Designing a minibinder against an AcrR family regulator

The target is an AcrR family transcriptional regulator from Nonomuraea.

Target sequence: MDHRLIQAALECIATYGYRKTSLSDVAAKAGVSRATVYRAFGSKDRMGELVVRHEGARFIEQIQEIFAAEEPPQEQIARSVEFALEFTGNHDVLQRMLMEEPEELFTMLIERPGHTAFITFLTEGMAPFLAAGPNAHLLRVTPEQAVEFTTRVILSLIAHPTTSLGGSAEIARFIWAAIGRPASPA

Starting binder: DEEEAKEDPEVSKSQYKKFKAIWAKYEAKYLELKAQRKKDVADLLANTELGTPESIQGLLAAYRTFLRRVEASDAEEDAELDVVMAE

Computed backbone of the complex, before any changes:
């Protein structure tokens, strides 16, 4: 996939919103013919899927690296919370959609025929890392459950940033209390 | 009341039909690559001592291999689409 076309699509969505972005808009933004964009994306629905795949892969790789580090589980969770909030807060498309098209963002989170929910996508990418990681024996739930619970907490914080839970370290402590046991060394 | 008018791309109906077939072929390929990664991960977890640097590096490598296979598949798709565009 040509990164110029993905970037042009992201810029259009950030400017016009997802509903009002057309493949013709993307062609104009990228400085290419409409035929080039139709060849690459095929449809607006497929464009959306390809953008999500691209951005999702970028996000997943960073979280995988956090859980690859040899750190206590609360530290890994705290860094994941920080990264997720930073990624979302600096992401023009996600910020535009949170403010202007929250229903489109919501449909990305729920199960729909022919569509992989974001929680499912994230769980498939991260559960093996928890299962294989040095802290797996400290989990009180399945790796899949741990990812799902953590993701649901983070999504809630993204939707409603005002919280009495504290910063990322305190939030990680709440999450870990639900999914794991204290780390071994005293 | 007026929806945005949509113009057809500068491709023939024959070319567009061929594009649709190619897009569908490579979407199926993507799903196969996802399934292969899932199998490779399951095999790794069954055959590697968990909680070790080896198991984690194996998972990173499996994901990296998946991304390279997707990129190669995308390049094949582009090549097939280019042949149709040149017709």
């Amino acid at each position: 996939m040509d990164h110029r076309l993905i970037q042009a699509a992201l810029e259009c969505i950030a400017t016009y919103g997802y509903r009002k972005t057309s493949l013709s808009d993307v062609a104009a933004k990228a400085g290419v013919s409409r035929a080039t964009v139709y060849r690459a994306f095929g449809s607006k629905d497929r464009m959306g899927e390809l953008v999500v795949r691209h951005e999702g892969a970028r996000f997943i790789e960073q979280i995988q690296e956090i859980f690859a580090a040899e750190e206590p589980p609360q530290e890994q969770i705290a860094r994941s919370v920080e990264f997720a909030l930073e990624f979302t807060g600096n992401h023009d498309v996600l910020q535009r959609m949170l403010m202007e098209e929250p229903e489109e963002l919501f449909t990305m989170l729920i199960e729909r025929p022919g569509h992989t929910a974001f929680i499912t996508f994230l769980t498939e990418g991260m559960a093996p890392f928890l299962a294989a990681g040095p802290n797996a024996h400290l989990l009180r739930v399945t790796p899949e459950q741990a990812v799902e619970f953590t993701t649901r907490v983070i999504l809630s914080l993204i939707a409603h940033p005002t919280t009495s839970l504290g910063g990322s370290a305190e939030i990680a402590r709440f999450i870990w209390a639900a999914i794991g046991r204290p780390a071994s060394p005293a | 009341d007026e929806e945005e008018a949509k113009e057809d791309p500068e491709v023939s109906k024959s070319q567009y039909k061929k594009f649709k077939a190619i897009w569908a072929k490579y979407e199926a390929k993507y799903l196969e690559l996802k399934a292969q990664r899932k199998k490779d991960v399951a095999d790794l977890l069954a055959n590697t001592e968990l909680g070790t640097p080896e198991s984690i590096q194996g998972l990173l490598a499996a994901y990296r291999t998946f991304l390279r296979r997707v990129e190669a598949s995308d390049a094949e798709e582009d090549a097939e689409l280019d042949v149709v565009m040149a017709e």

All structures and binding effects here are model predictions, and experiments might show something different.

1. On this prediction, S55M would make binding essentially no different. In the binder's third helix, Ser55 hydrogen-bonds to the backbone of target Ala132, whereas methionine rests against that alanine. Trading a polar contact for a nonpolar one seems an even exchange, and the starting design remains the incumbent, the best so far.

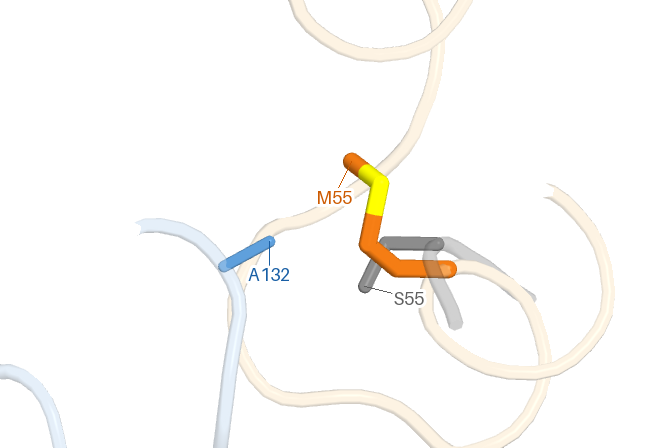
S55M beside target Ala132, with the old side chain gray, the new one orange and the target blue. Only one of the repeated predictions is pictured each time, with dashes for its possible hydrogen bonds; the description keeps to bonds found in a majority of the models.

2. If the binder is edited by I56N, it is expected to bind less strongly. Ile56 lies against target Ala68; with asparagine, the binder cannot be placed reliably. A polar amide probably suits this nonpolar spot poorly, and Ile56 stays.

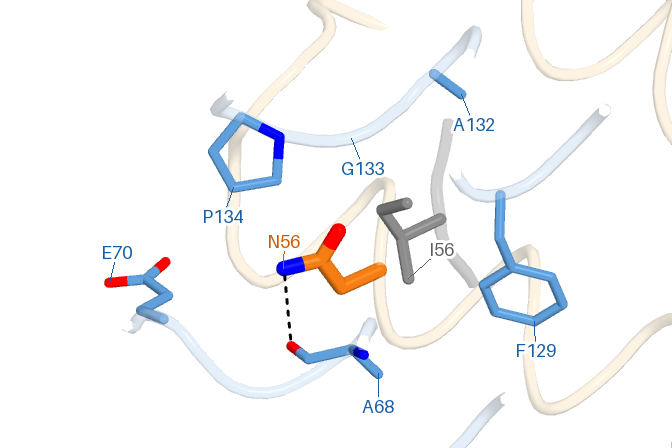
I56N among target Ala68, Phe129 and Ala132.

3. Introduce D82E and what you get is a decline in predicted binding. Asp82 forms a salt bridge with target Arg39. Glutamate keeps the charge and adds only a methylene, yet the variant's pose is uncertain, so contacts cannot explain the decline. The incumbent stands.

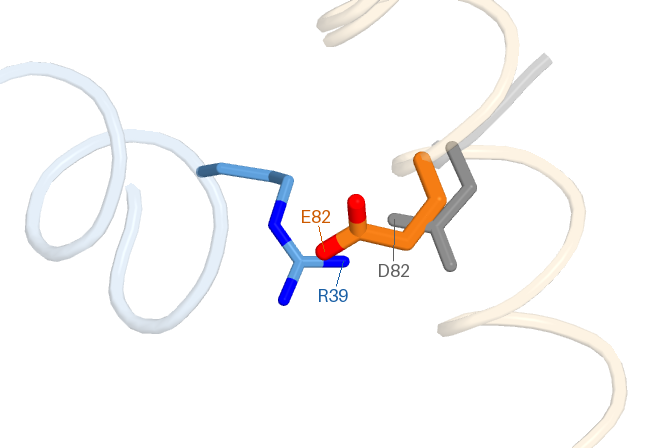
D82E near target Arg39, with the variant laid onto the earlier design's pose.

4. Carrying D8F, the binder forms a modelled interaction far stronger than the incumbent's. Asp8, in a binder loop, only grazes target Arg34, while phenylalanine settles against target Leu23, Arg34 and Tyr38. The ring plausibly buries nonpolar surface that a short, charged side chain leaves exposed. This variant becomes the incumbent.

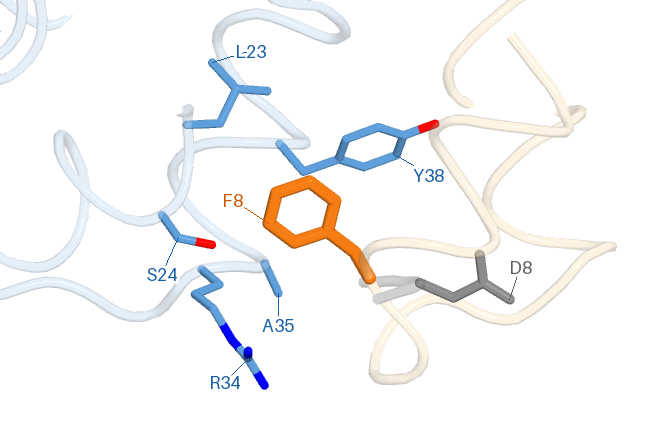
D8F with target Leu23, Arg34 and Tyr38.

5. In the R37W, T52S, P53Q variant, the predicted interaction is strengthened. In the second helix, Trp37 covers target Glu124 and Gly125, which arginine hardly reached. Gln53 makes fuller contact with target Glu70 than proline did, while loop position 52 still only skims target Ala132. Binder Lys34 and Lys38 also gain salt bridges to target Glu124. A broad ring may suit the open surface over a glycine, but no mutation can be credited alone. All three carry forward.

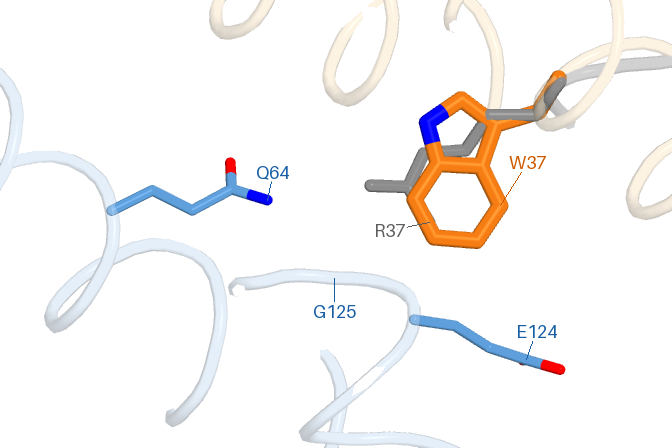
R37W with target Gln64, Glu124 and Gly125.

6. By this prediction, W23Q would make binding weaker. From the second helix, Trp23 spans target Tyr38, Arg39, Gly42 and Arg46 and hydrogen-bonds to the Arg39 backbone. Glutamine keeps that bond but loses the packing, and binder Met85 also slips off Arg39. The ring's surface therefore seems to matter, and Trp23 is retained.

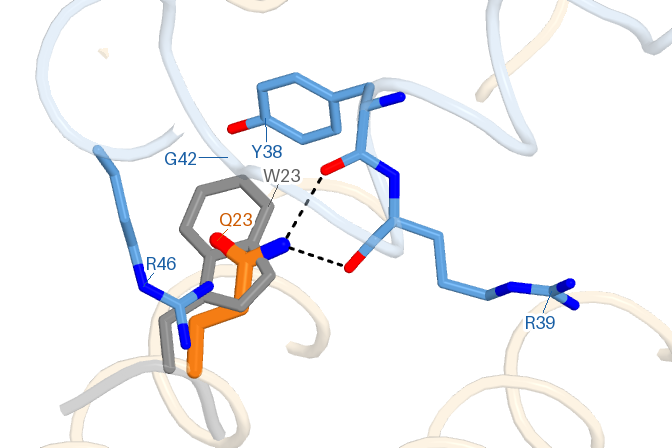
W23Q with target Tyr38, Arg39, Gly42 and Arg46.

7. If the binder takes Y63N, R64K and L81E, all in the third helix, it is predicted to bind far less strongly. Tyr63 lies across target Ile60, Glu61 and Gln64; asparagine offers just a hydrogen bond to Gln64. Lys64 drops arginine's salt bridge to target Glu65, and binder Ile56 and Leu60 lose some packing. Glu81 keeps leucine's contact with target Arg39 and adds a salt bridge, apparently too little to compensate. None is kept.

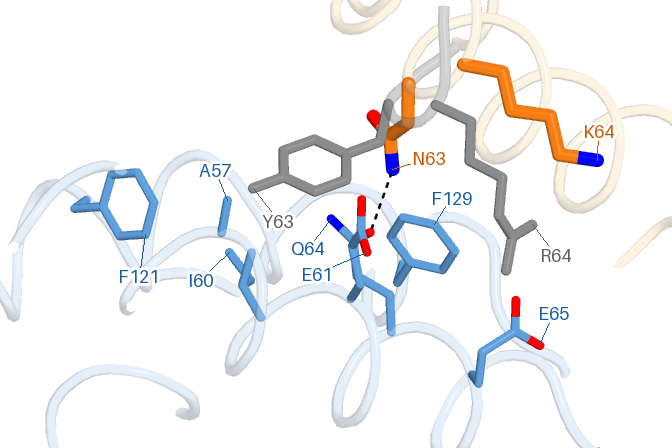
Y63N and R64K with target Ile60, Glu61, Gln64 and Glu65.

8. Introduce Y63H, L81D and M85E, and the result is a steep decline in computed binding. In the incumbent, Tyr63 covers the target helix around Ile60, Leu81 and Met85 lean on target Arg39, and Met85 also meets target Ala35. The variant has no dependable pose. Lost hydrophobic surface is a likely cause, though the blame cannot be divided. The incumbent is unchanged.

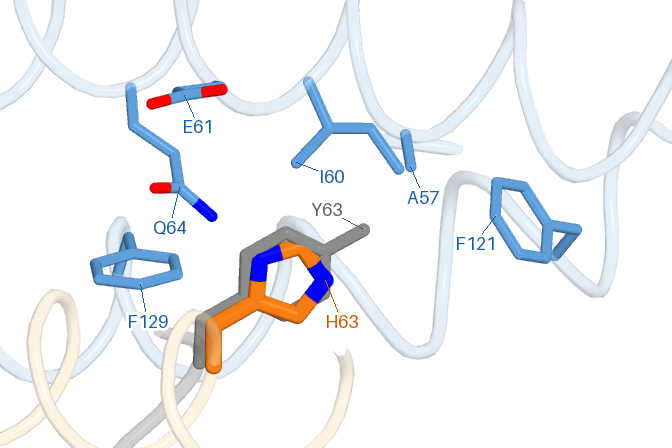
Y63H with target Ile60, Glu61, Gln64 and Phe121.

9. Carrying P9Q, Y16V and W23N, the binder makes a predicted interaction far weaker than the incumbent's. Loop residue Pro9 had only a marginal contact with target Arg34 to lose. Val16 scarcely reaches target Tyr38, where Tyr16 rested, and Asn23 merely brushes the patch tryptophan covered. Losing both rings probably hurts, in line with W23Q, and the variant is dropped.

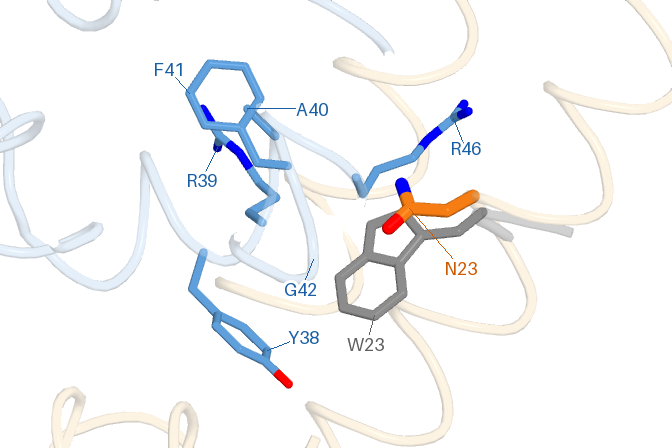
W23N with target Tyr38, Arg39, Phe41, Gly42 and Arg46.

10. In the E4K, L60V, Y63R variant, the modelled interaction is greatly weakened. Glu4, in the first helix, contacts target Ser43 and the Lys44 backbone; Leu60 meets target Gln64, Ala68 and Phe129, beside the patch under binder Tyr63. No trustworthy pose emerges for the replacements. Reversing a charge, shortening a hydrophobe and swapping a ring for a cation could each contribute. The incumbent holds.

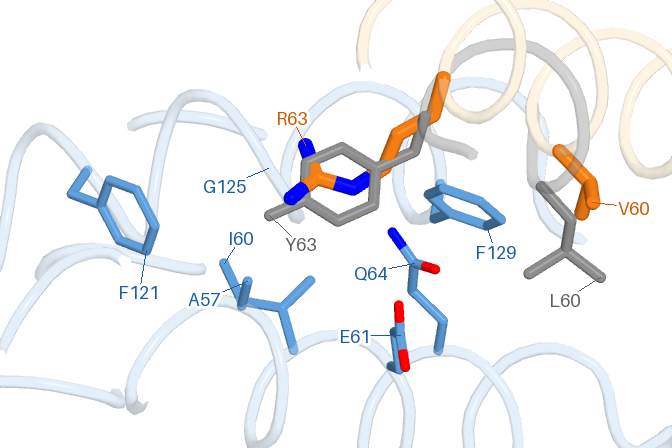
Y63R and L60V with target Ile60, Gln64, Phe121 and Phe129.

11. On this prediction, R64K alone would leave binding about the same. Lysine keeps arginine's salt bridge to target Glu65, so either positive side chain seems adequate. This suggests that variant 7 suffered from its other mutations or from the combination. Arg64 stays.

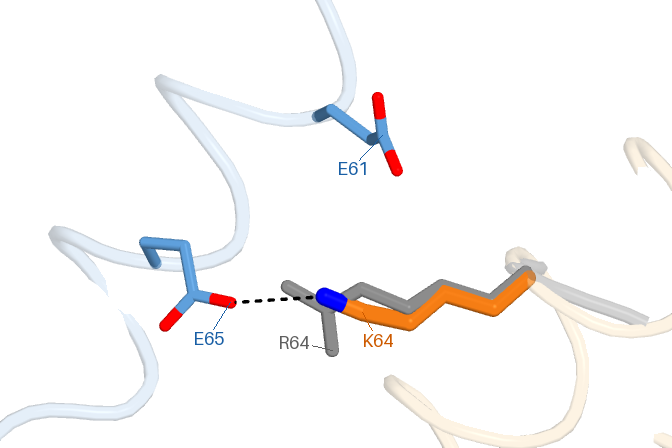
R64K with target Glu61 and Glu65.

12. If the binder is edited by L59F, it is expected to bind less strongly. Leu59, in the third helix, sits against target Pro128 and Phe129; phenylalanine exchanges Pro128 for Ala132. Binder Leu45 and Ile56 change partners too, suggesting that the bulkier ring disturbs a close fit. Leucine is retained.

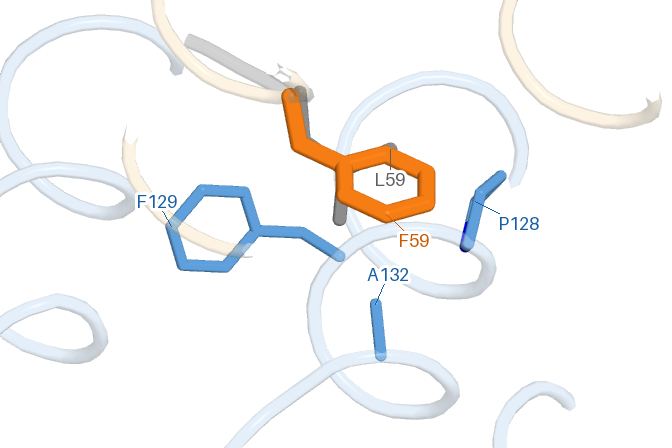
L59F with target Pro128, Phe129 and Ala132.

13. Introduce D82W and you get no real shift in predicted binding. Near the end of the third helix, tryptophan lies against target Arg39 in place of aspartate's salt bridge. Elsewhere, binder Trp37 reaches target Phe121, while binder Lys34 loses its bridge to target Glu124. These changes may cancel, and the incumbent keeps Asp82.

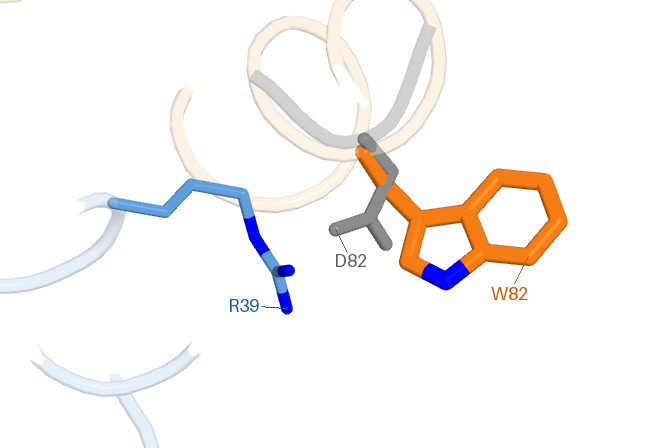
D82W beside target Arg39.

14. Carrying E4Y, F8I and Y30Q, the binder has a computed interaction much weaker than the incumbent's. Position 4 leaves target Ser43 and Lys44 for Tyr38. Ile8 touches target Ala35 and Tyr38 but misses Leu23 and Arg34, which phenylalanine reached. Gln30 largely loses tyrosine's contact with target Arg53, and binder Glu27 moves its salt bridge from there to target Arg46. Lost aromatic packing may be responsible, but the effects are entangled. All three are discarded.

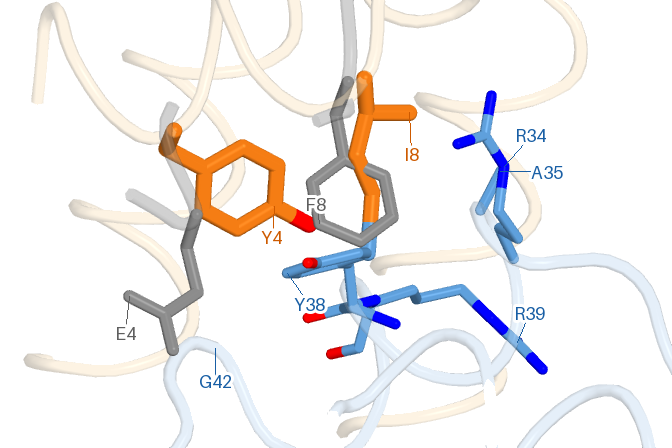
E4Y and F8I with target Arg34, Ala35 and Tyr38, the old binder laid onto the new pose.

15. In the Y63F variant, the predicted interaction is strengthened. Phenylalanine keeps tyrosine's contacts with target Ile60, Glu61 and Gln64 and adds Ala57 and Phe121. Binder Phe66 now meets target Phe121, and binder Leu67 meets target Ala57 and Glu61. Removing the hydroxyl probably lets the ring, and its helix, sit more snugly on this partly nonpolar patch. This becomes the incumbent.

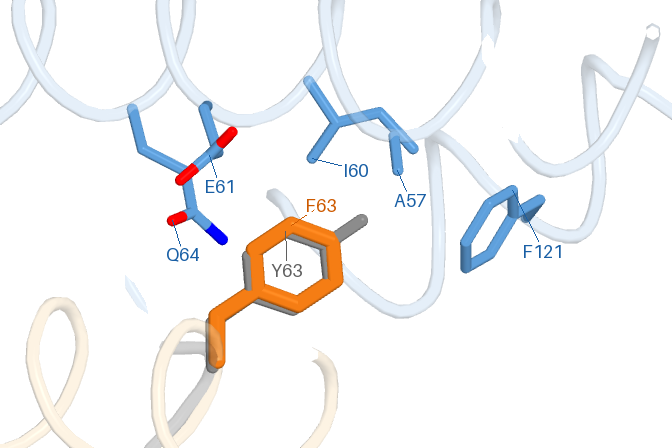
Y63F with target Ala57, Ile60, Glu61, Gln64 and Phe121.

16. By this prediction, F66D would make binding far weaker. Phe66, in the third helix, rests on target Phe121, whereas aspartate finds no lasting partner. Binder Lys34, Ile56 and Leu60 lose contacts too, so replacing the ring with a small polar group seems to loosen the surrounding interface. Phe66 stays.

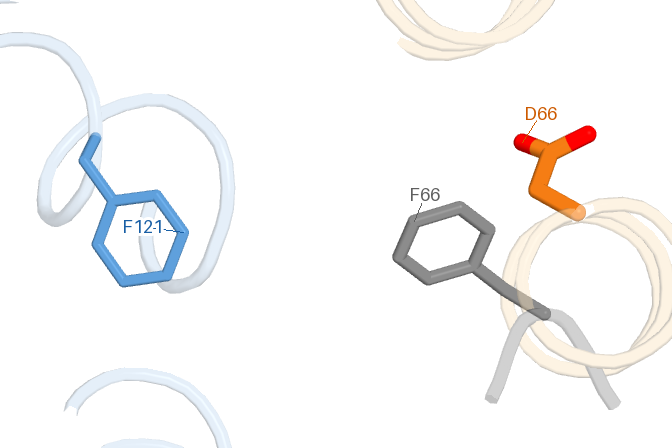
F66D beside target Phe121.

17. If the binder takes F19L, F66N and D74L, it is predicted to bind less strongly. Leu19, in the second helix, gives up phenylalanine's contacts with target Tyr38 and Arg39, and Asn66 loses target Phe121. Leu74 touches target Met1, as aspartate did. Binder Phe8 also shifts from target Leu23 and Arg34 toward Ala35. The missing rings are plausible causes, though neither change is isolated here. The incumbent remains.

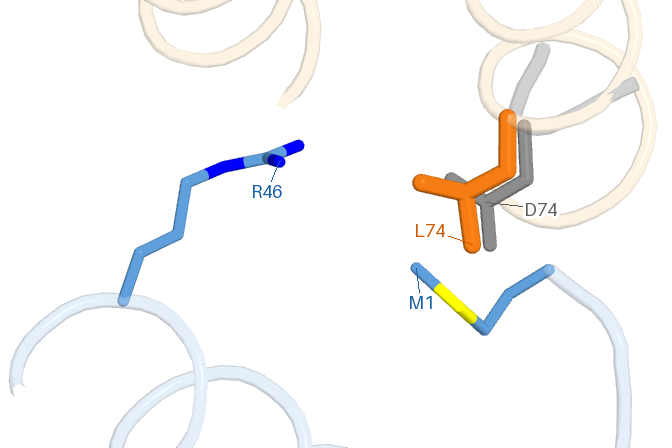
D74L with target Met1 and Arg46.

The best design overall is variant 15, which carries D8F, R37W, T52S, P53Q and Y63F and is predicted to bind far better than the start.

Final binder: DEEEAKEFPEVSKSQYKKFKAIWAKYEAKYLELKAQWKKDVADLLANTELGSQESIQGLLAAFRTFLRRVEASDAEEDAELDVVMAE

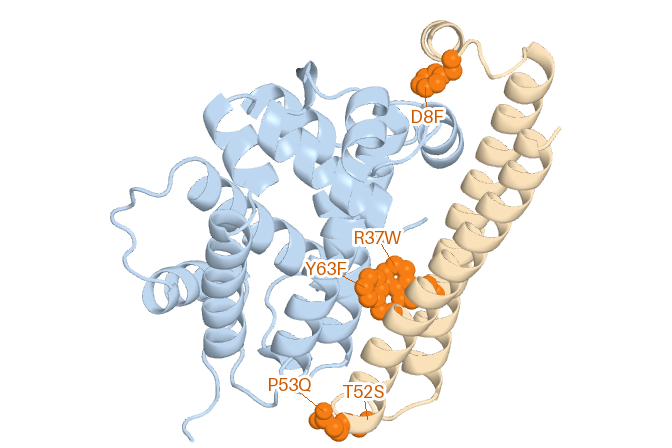
The final complex, with the target pale blue, the binder pale orange and side chains that differ from the start as orange spheres.

The predictions favor a binder that covers two target regions with well-fitted nonpolar side chains. Around target Arg34, Tyr38 and Arg39, they favor aromatic rings at binder positions 8 and 23; binder Tyr16 and Phe19 may help, as may Tyr30 against target Arg53, though these change only in combinations. Around target Ile60, Ala68, Phe121 and Phe129, they favor phenylalanine at binder positions 63 and 66, isoleucine at 56 and leucine at 59. Binder Trp37 is supported only together with Ser52 and Gln53.

Salt-bridging positions allow some latitude: binder position 64 accepts arginine or lysine, and 82 accepts aspartate or tryptophan, though not glutamate. The changes to avoid, on these predictions, are polar replacements for the packed rings or for Ile56, and extra bulk at position 59.